Side-chain requirements of a nanobody modelled against YajD

The site on YajD, a putative HNH nuclease, posed a mixed chemical problem. Helices bearing leucine, histidine and alanine lay beside a glycine-rich loop, so a binder faced both nonpolar surface and exposed, polar backbone. All structures described here were predicted, and effects on binding were inferred from computed assessments of their interfaces, without measurement.

Target sequence: MLKSCTYCGRIHDKKYICPQKKEALKKRQVKKKQGVSDFFHSSAKWTRKSKAIRERDHHLCQSCLHGLDGAGIRYTRDGLGVHHIVPISEDYDLRLDDDNLITLCRECHEKAESGSITRAALQAAVEAGR

Starting nanobody sequence: QWQLVESGGGLVQAGGSLRLSCTASGFTSRILRMGWYRQTAGNEREWVAFITTIGLANYADSVKGRFTISRDNAKNTVYLQMNSLKPEDTAVYYCAALTLSKLSGEVEIKVYWGQGTPVTVSS

Backbone model:
């Protein structure tokens, strides 16, 4: 059945997903996943867990401490946050797992998000700190 | 009574190889990383390589592919295999140990240095 598409303005089959509709659905999924992440990160469970992980990690960036970005001796206590090695959007069940959580500074957090610091390296750092 | 005892330095022709070792003993703090820095006269110490207790190794760009760091946990010893040596590798090589301790609820990070072992690469 042909119908005018509200996304691209062309007439095509009602069941056909045009590129404009595909992009719009993609943006809705990203926004939905972001909302789940934002809600979890504001929860009391996360506040307690992230505090415990920062204490486990001695209030130090574990990437800098273990040299995961290829730098020599350095360590930082500034701009610290707790990073999910496997993101909540990929595996929600790991959101509070101690082995999936690591304290990083802002720069190393960005490198972990981009993949410049691999998940395997982050997991090794958690194991080394044990 | 901690110690970092280095060995294996010396004189070698360009293109040759040397193996440095560093044995740690007497540490009461946890050693997080061990590795090597090097220094030429009038310059700051330059990072060369570090390895963690679980074998995760990192290298300075200037030595990647030529140098290999390894660790023998039973002997508390790290080795630096230096291949394809260049005159630019001439330096005093210092073993370094990065430690972490928790004293009275306060976390302390310290770096300990060996006495250094000279390496000369002749052309």
């Amino acid at each position: 059945m042909l119908k005018s598409c509200t996304y691209c303005g062309r007439i095509h089959d009602k069941k056909y997903i045009c590129p404009q509709k595909k992009e719009a659905l993609k943006k809705r999924q990203v926004k939905k996943k972001q909302g789940v992440s934002d809600f979890f990160h504001s929860s009391a469970k996360w506040t307690r867990k992230s505090k415990a992980i920062r204490e486990r990690d001695h209030h130090l960036c574990q990437s800098c401490l273990h040299g995961l970005d290829g730098a020599g001796i350095r360590y930082t206590r500034d701009g610290l946050g707790v990073h999910h090695i496997v993101p909540i959007s990929e595996d929600y069940d790991l959101r509070l797992d101690d082995d999936n959580l690591i304290t990083l500074c802002r720069e190393c957090h960005e490198k972990a998000e981009s993949g410049s610091i691999t998940r395997a390296a982050l997991q090794a750092a958690v194991e080394a700190g044990r | 009574q901690w110690q970092l005892v280095e060995s294996g330095g010396g004189l070698v022709q360009a293109g040759g190889s040397l193996r440095l070792s560093c044995t740690a003993s007497g540490f009461t703090s946890r050693i997080l990383r061990m590795g090597w820095y090097r220094q030429t006269a009038g310059n700051e110490r330059e990072w060369v390589a570090f390895i963690t207790t679980i074998g995760l190794a990192n290298y300075a760009d200037s030595v990647k592919g030529r140098f290999t760091i390894s660790r023998d946990n039973a002997k508390n010893t790290v080795y630096l295999q230096m291949n394809s040596l260049k005159p630019e590798d001439t330096a005093v090589y210092y073993c370094a140990a990065l430690t972490l301790s928790k004293l009275s609820g306060e976390v302390e990070i310290k770096v300990y240095w060996g006495q250094g072992t000279p390496v000369t690469v002749s052309s």

Residues were numbered sequentially along each chain, not by an antibody scheme. Each variant carried mutations in the parent sequence, meaning the best nanobody at that point.

Mutation of arginine 33 to isoleucine, in CDR1, gave a large predicted loss. The arginine had hydrogen-bonded to the target backbone at Leu65 and Gly72 and rested against His66. Isoleucine has no side-chain donor for such bonds, a plausible cause, although the variant could not be placed reliably on the target.

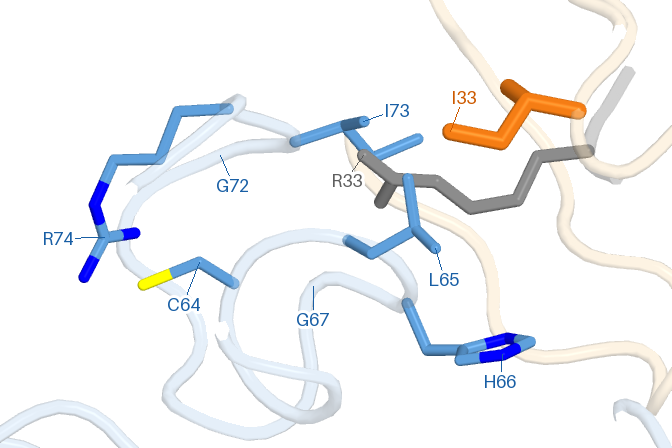
Arginine 33 (gray) to isoleucine (orange), with target Leu65, His66 and Gly72 in blue. In every panel, a dashed line is a polar contact in that particular model; the text counts only contacts that most of the models share.

Changing asparagine 58 to histidine, in CDR2, was expected to reduce affinity. The amide had bonded to the backbone of target Gly67 and lain against Gly70. A ring may fit this loop less well, but no dependable structure was available to show it.

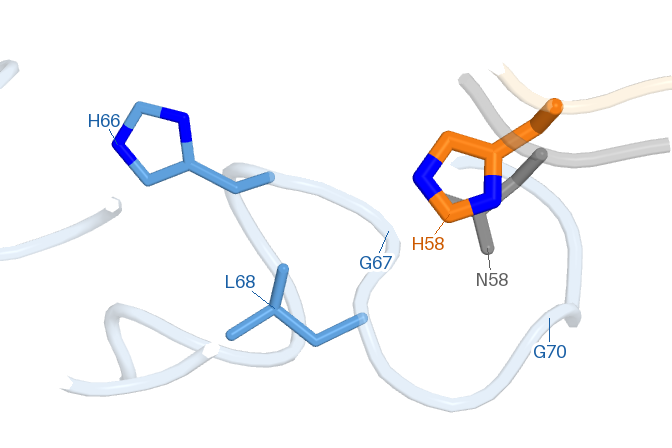
Asparagine 58 to histidine, beside target Gly67 and Gly70.

Arginine 33 to tyrosine produced a large predicted loss and an uncertain binding mode. Bulk and a hydroxyl group apparently could not stand in for the flexible guanidinium side chain that had bridged target Leu65 and Gly72.

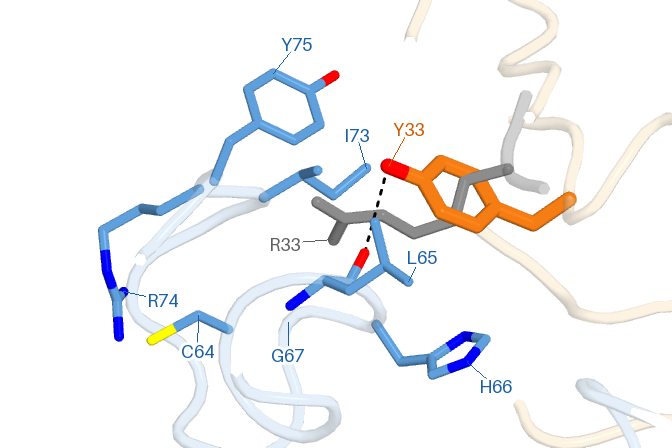
Arginine 33 to tyrosine, near target Leu65, His66 and Ile73.

Combining arginine 30 to leucine with phenylalanine 50 to isoleucine was expected to reduce affinity greatly. Binder Arg30 had bonded to the target backbone at Ala128 and Gly129, while binder Phe50 had covered target Gly72 and Ile73. Removing either the donor or the flat ring could have mattered, and the model was too uncertain to define new contacts.

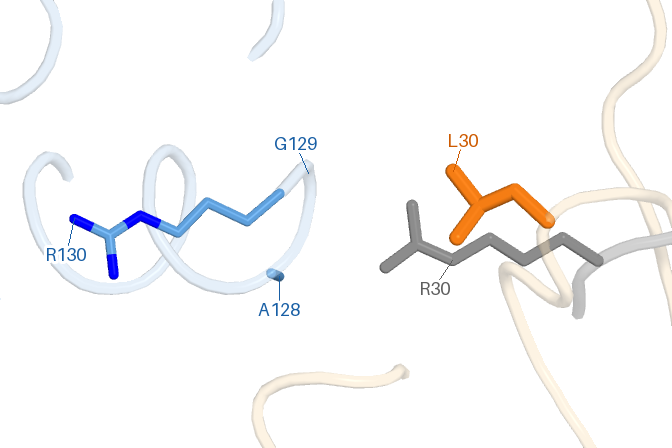
Arginine 30 to leucine, near target Ala128, Gly129 and Arg130.

A variant with isoleucine 54 to leucine, asparagine 58 to arginine and leucine 100 to tyrosine showed a large predicted loss. The original residues had met the target at Ala124 and Ala128, at Gly67 and Gly70, and at His58, respectively. With three regions altered and no trustworthy complex, the cause could not be assigned.

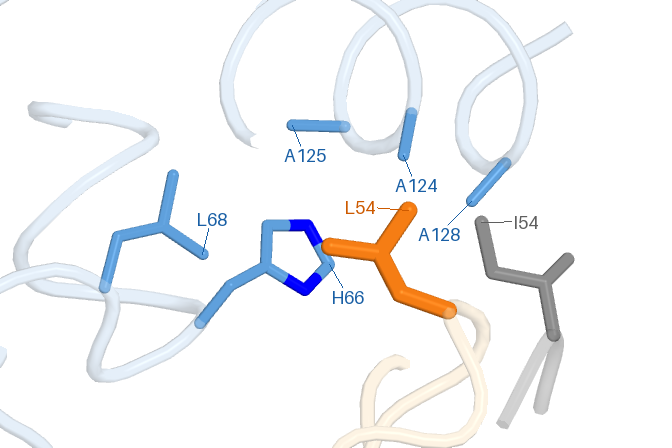
Isoleucine 54 to leucine, facing target Ala124, Ala125 and Ala128.

Arginine 30 to serine with valine 107 to alanine brought a predicted loss. The shorter side chains may have fallen short of the target backbone at Ala128 and Gly129 and of target His58, respectively, though their placement was unresolved. The starting nanobody remained the parent sequence.

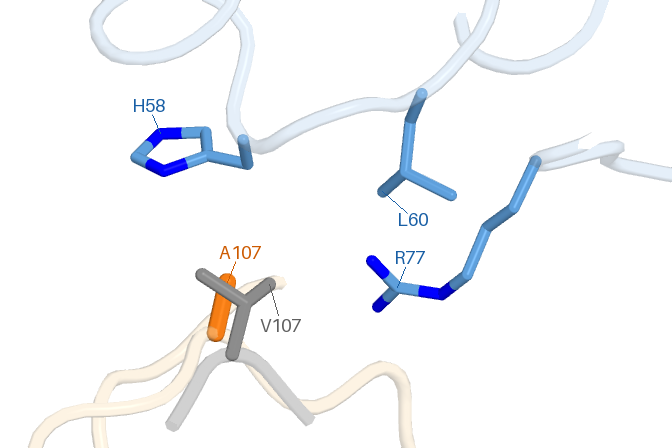
Valine 107 to alanine, near target His58, Leu60 and Arg77.

Together, leucine 32 to tyrosine, threonine 52 to serine and isoleucine 109 to valine were expected to enhance affinity. Binder Tyr32 kept the contact with target Leu65 and extended to His66, and Ser52 settled against that same histidine, which threonine had only grazed. Binder Val109 retained target Tyr75 but released Leu60. Elsewhere, binder Leu100 reached target Leu60 and Leu65, and binder Leu56 reached target Leu68. This broader packing may have outweighed losing the bond from binder Arg33 to target Leu65 and the hold of binder Tyr37 on target Ile73. All three mutations were carried forward, their separate contributions unknown.

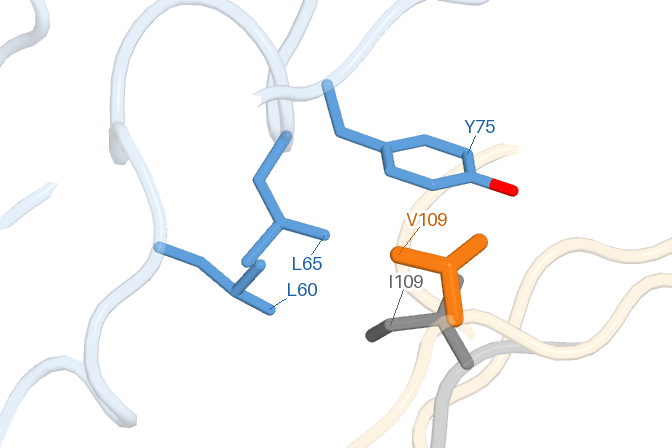
Isoleucine 109 to valine, beside target Leu60, Leu65 and Tyr75.

Arginine 30 to glutamine with valine 107 to alanine left predicted affinity essentially unchanged. Glutamine gave up the bond to target Ala128, whereas alanine preserved both the contact with target His58 and a main-chain hydrogen bond to target Arg77, which needs no particular side chain. Binder Ile54 gained target His66, perhaps in compensation. Neither mutation was kept.

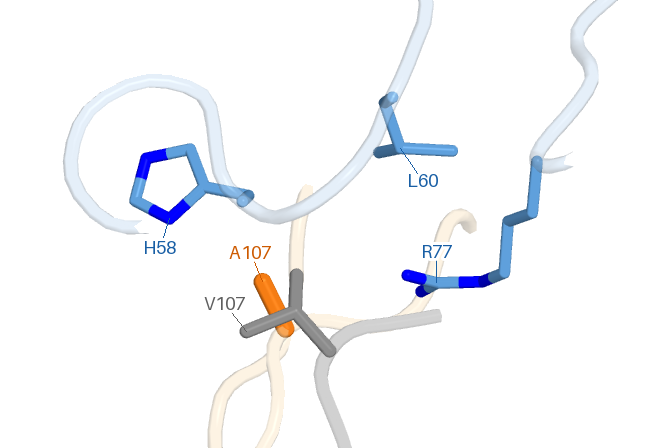
Valine 107 to alanine, with target His58 and Arg77.

Threonine 53 to isoleucine, in CDR2, yielded a predicted gain and entered the parent sequence. Both side chains merely brushed target His66 and Ala128, so direct contacts did not explain the result. The effect may have been indirect, since binder Ile54 now met target His66 and binder Tyr37 regained target Ile73, although binder Leu100 left target Leu60.

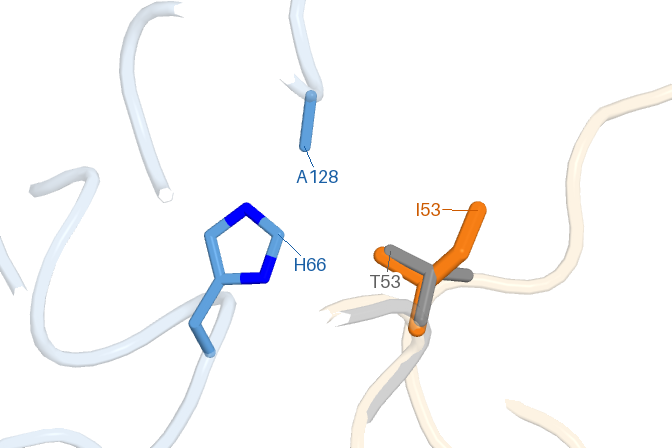
Threonine 53 to isoleucine, near target His66 and Ala128.

In this background, arginine 33 to isoleucine was expected to reduce affinity sharply. Arginine had lain against target His66 and bonded to the backbone of Ala71 and Gly72; isoleucine instead touched target Leu65 and Ile73. Binder Phe50 gained contact with the target's loop glycines, but nonpolar packing seemed a poor exchange for hydrogen bonds.

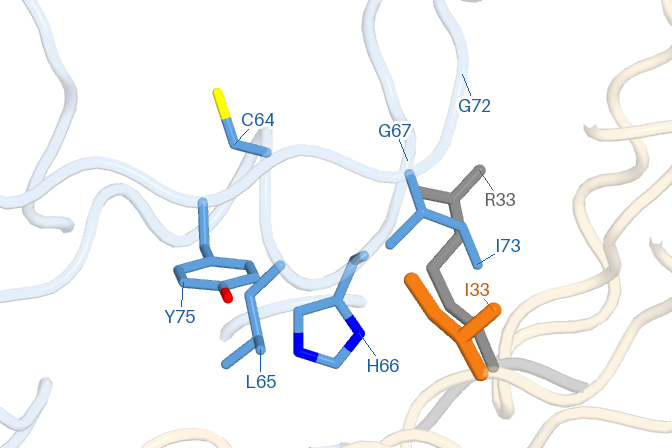
Arginine 33 to isoleucine, among target Leu65, His66, Gly72 and Ile73.

Glutamate 108 to tryptophan, in CDR3, was predicted to be neutral and was not retained. Glutamate had scarcely reached target Arg77, and the indole found no stable partner, suggesting that bulk at this edge added little. Shifts elsewhere, including loss of the bond from binder Arg33 to target Gly72, had no evident net effect.

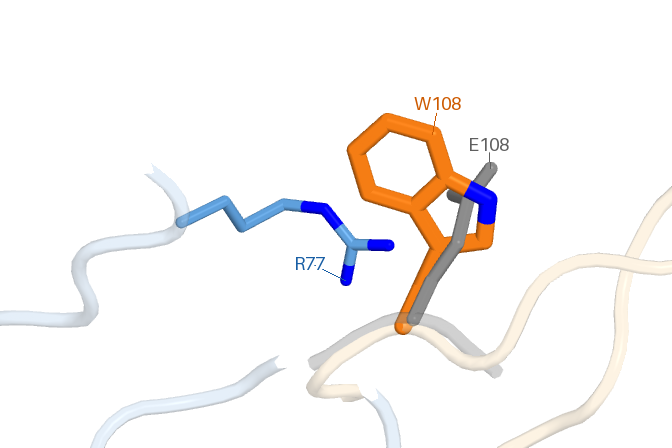
Glutamate 108 to tryptophan, with target Arg77.

Introducing arginine 30 to tyrosine, arginine 33 to leucine and leucine 56 to isoleucine led to a predicted loss. Binder Tyr30 still bonded to the backbone of target Ala128, and binder Ile56 still met target Leu68. Leu33 lay along target Leu65, His66 and Gly67 without arginine's bonds to the loop, making it the likeliest cause, though not an isolated one.

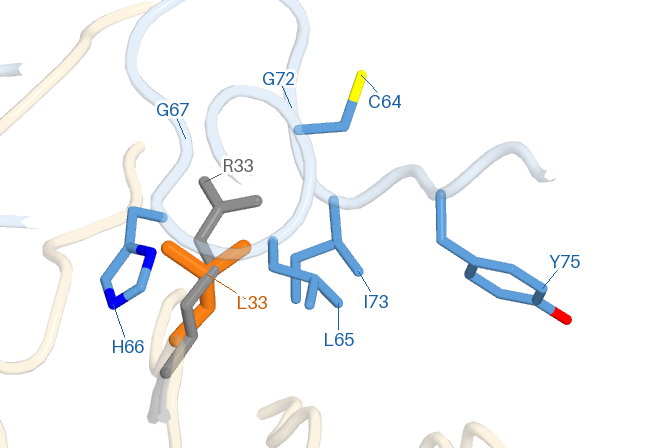
Arginine 33 to leucine, beside target Leu65, His66 and Gly67.

Arginine 33 to alanine was expected to reduce affinity. The methyl group only skimmed target Ile73, abandoning His66 and the backbone of Ala71 and Gly72. Binder Asn58 took up a bond to target Gly72, but this apparently did not replace all that arginine had supplied.

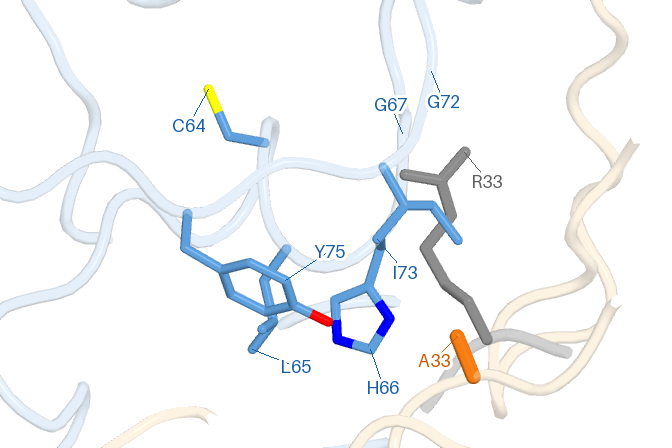
Arginine 33 to alanine, near target His66, Gly72 and Ile73.

Pairing arginine 33 to isoleucine with valine 111 to isoleucine resulted in a predicted loss. Binder Ile33 again traded backbone bonds for packing against target Leu65 and Ile73. Neither residue at binder position 111 engaged the target consistently, which pointed to the missing arginine.

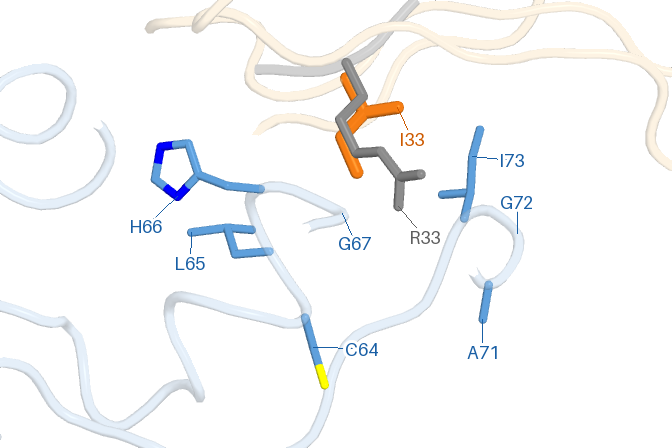
Arginine 33 to isoleucine, with target Leu65, Ala71, Gly72 and Ile73.

For arginine 33 to histidine, leucine 98 to isoleucine and valine 107 to alanine together, the predicted loss was large. Binder His33 hydrogen-bonded to target Tyr75 and the Leu65 backbone instead of Ala71 and Gly72. Binder Ile98 kept target Tyr75 but lost Ile73, while Ala107 preserved valine's contacts. The nanobody shifted, and its framework residues Tyr37 and Trp47 lost contacts with the target loop. New hydrogen bonds thus seemed insufficient when the surrounding fit was disturbed.

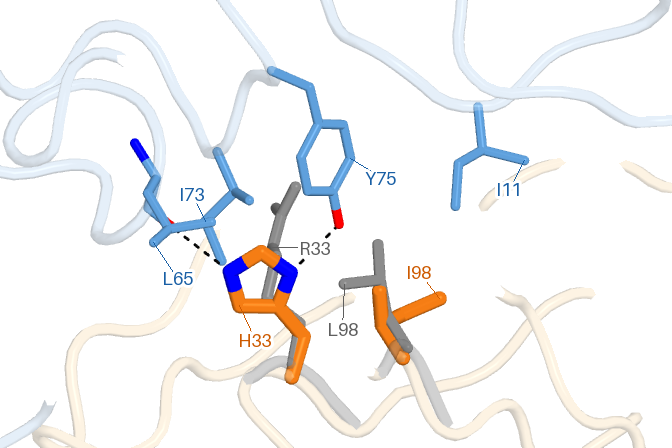
Arginine 33 to histidine and leucine 98 to isoleucine, with the old binder superimposed on the new pose, near target Leu65, Ile73 and Tyr75.

Leucine 56 to valine with valine 111 to isoleucine was expected to enhance affinity, and both joined the parent sequence. The smaller Val56 maintained contact with target Leu68, and the longer Ile111 just reached target Tyr75. Binder Trp47 exchanged target Ala71 for Ile73, while binder Tyr37 and Asn58 lost target Ile73 and Gly70, respectively. These rearrangements offered no clear explanation, and neither mutation could be credited alone.

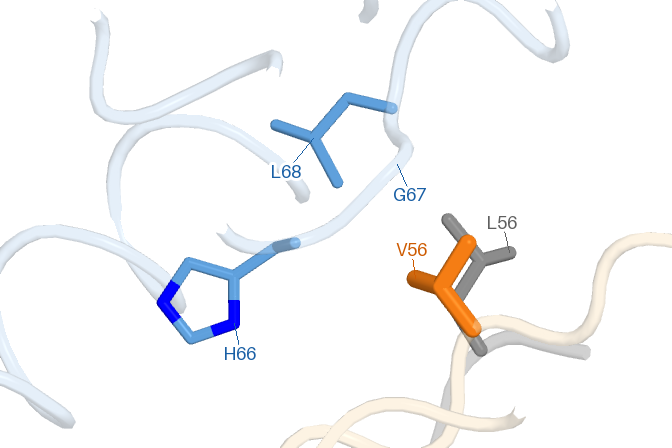
Leucine 56 to valine, beside target His66, Gly67 and Leu68.

Applied to the updated parent sequence, arginine 33 to isoleucine gave a predicted loss. Contacts with target Leu65 and His66 and the bond to Gly72 gave way to packing on Ile73 alone. Binder Phe50 again moved against target Gly67 and Gly72, apparently without making up the difference.

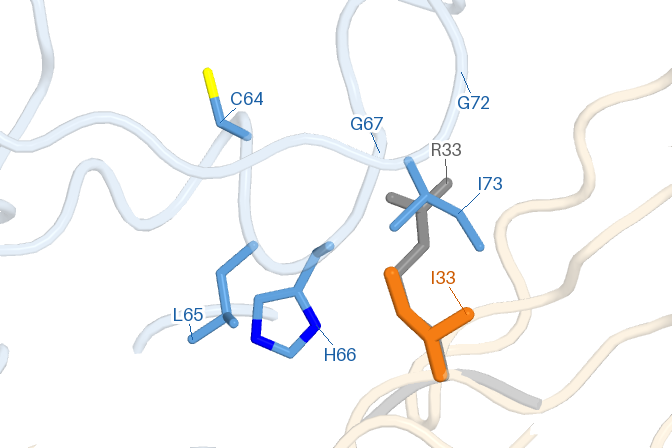
Arginine 33 to isoleucine, near target Leu65, His66, Gly72 and Ile73.

Tyrosine 32 to isoleucine with glutamate 108 to arginine made no appreciable difference to predicted affinity, and neither was adopted. Binder Ile32 covered target Leu65 and His66 as tyrosine had, suggesting that an aromatic ring was unnecessary. Position 108 remained at the fringe of target Arg77, perhaps too peripheral for charge reversal to matter.

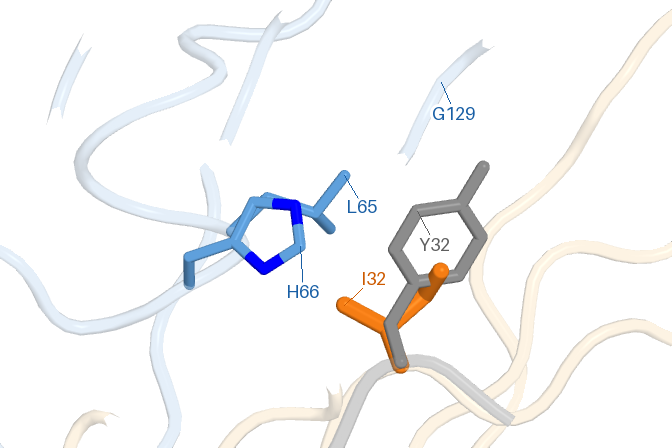
Tyrosine 32 to isoleucine, against target Leu65 and His66.

The best design overall therefore carried Tyr32, Ser52, Ile53, Val56, Val109 and Ile111. It showed a large predicted gain over the starting nanobody, with a confidently modelled interface.

Final sequence: QWQLVESGGGLVQAGGSLRLSCTASGFTSRIYRMGWYRQTAGNEREWVAFISIIGVANYADSVKGRFTISRDNAKNTVYLQMNSLKPEDTAVYYCAALTLSKLSGEVEVKIYWGQGTPVTVSS

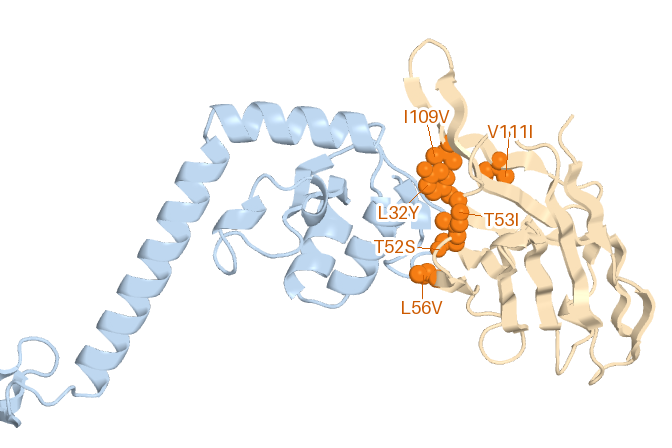
The final complex, with the target in pale blue, the binder in pale orange and side chains that differ from the start as orange spheres.

The predictions favored, above all, arginine at binder position 33, where it could lie across target Leu65 and His66 while bonding to the loop backbone at Gly72. They also supported keeping binder Asn58 against the backbone of target Gly67. Binder Arg30 bonded to target Ala128 and Arg130, although a variant with glutamine there was tolerated.

Around these polar anchors, the favored interface was largely nonpolar. Tyrosine or isoleucine at binder position 32 covered target Leu65 and His66, with a small Ser52 alongside. Binder Trp47 and Phe50 laid aromatic rings against target Ile73, binder Ile54 met the target's helical alanines, and binder Val56 met target Leu68. In CDR3, aliphatic Leu98, Leu100, Val107 and Val109 surrounded target His58 and Tyr75. Isoleucine was favored at binder position 53, and at 111 together with Val56, despite little direct contact. The models gave no reason to add bulk or positive charge at position 108, and they disfavored variants that enlarged Asn58 or replaced Arg33 with a small, aliphatic or aromatic side chain.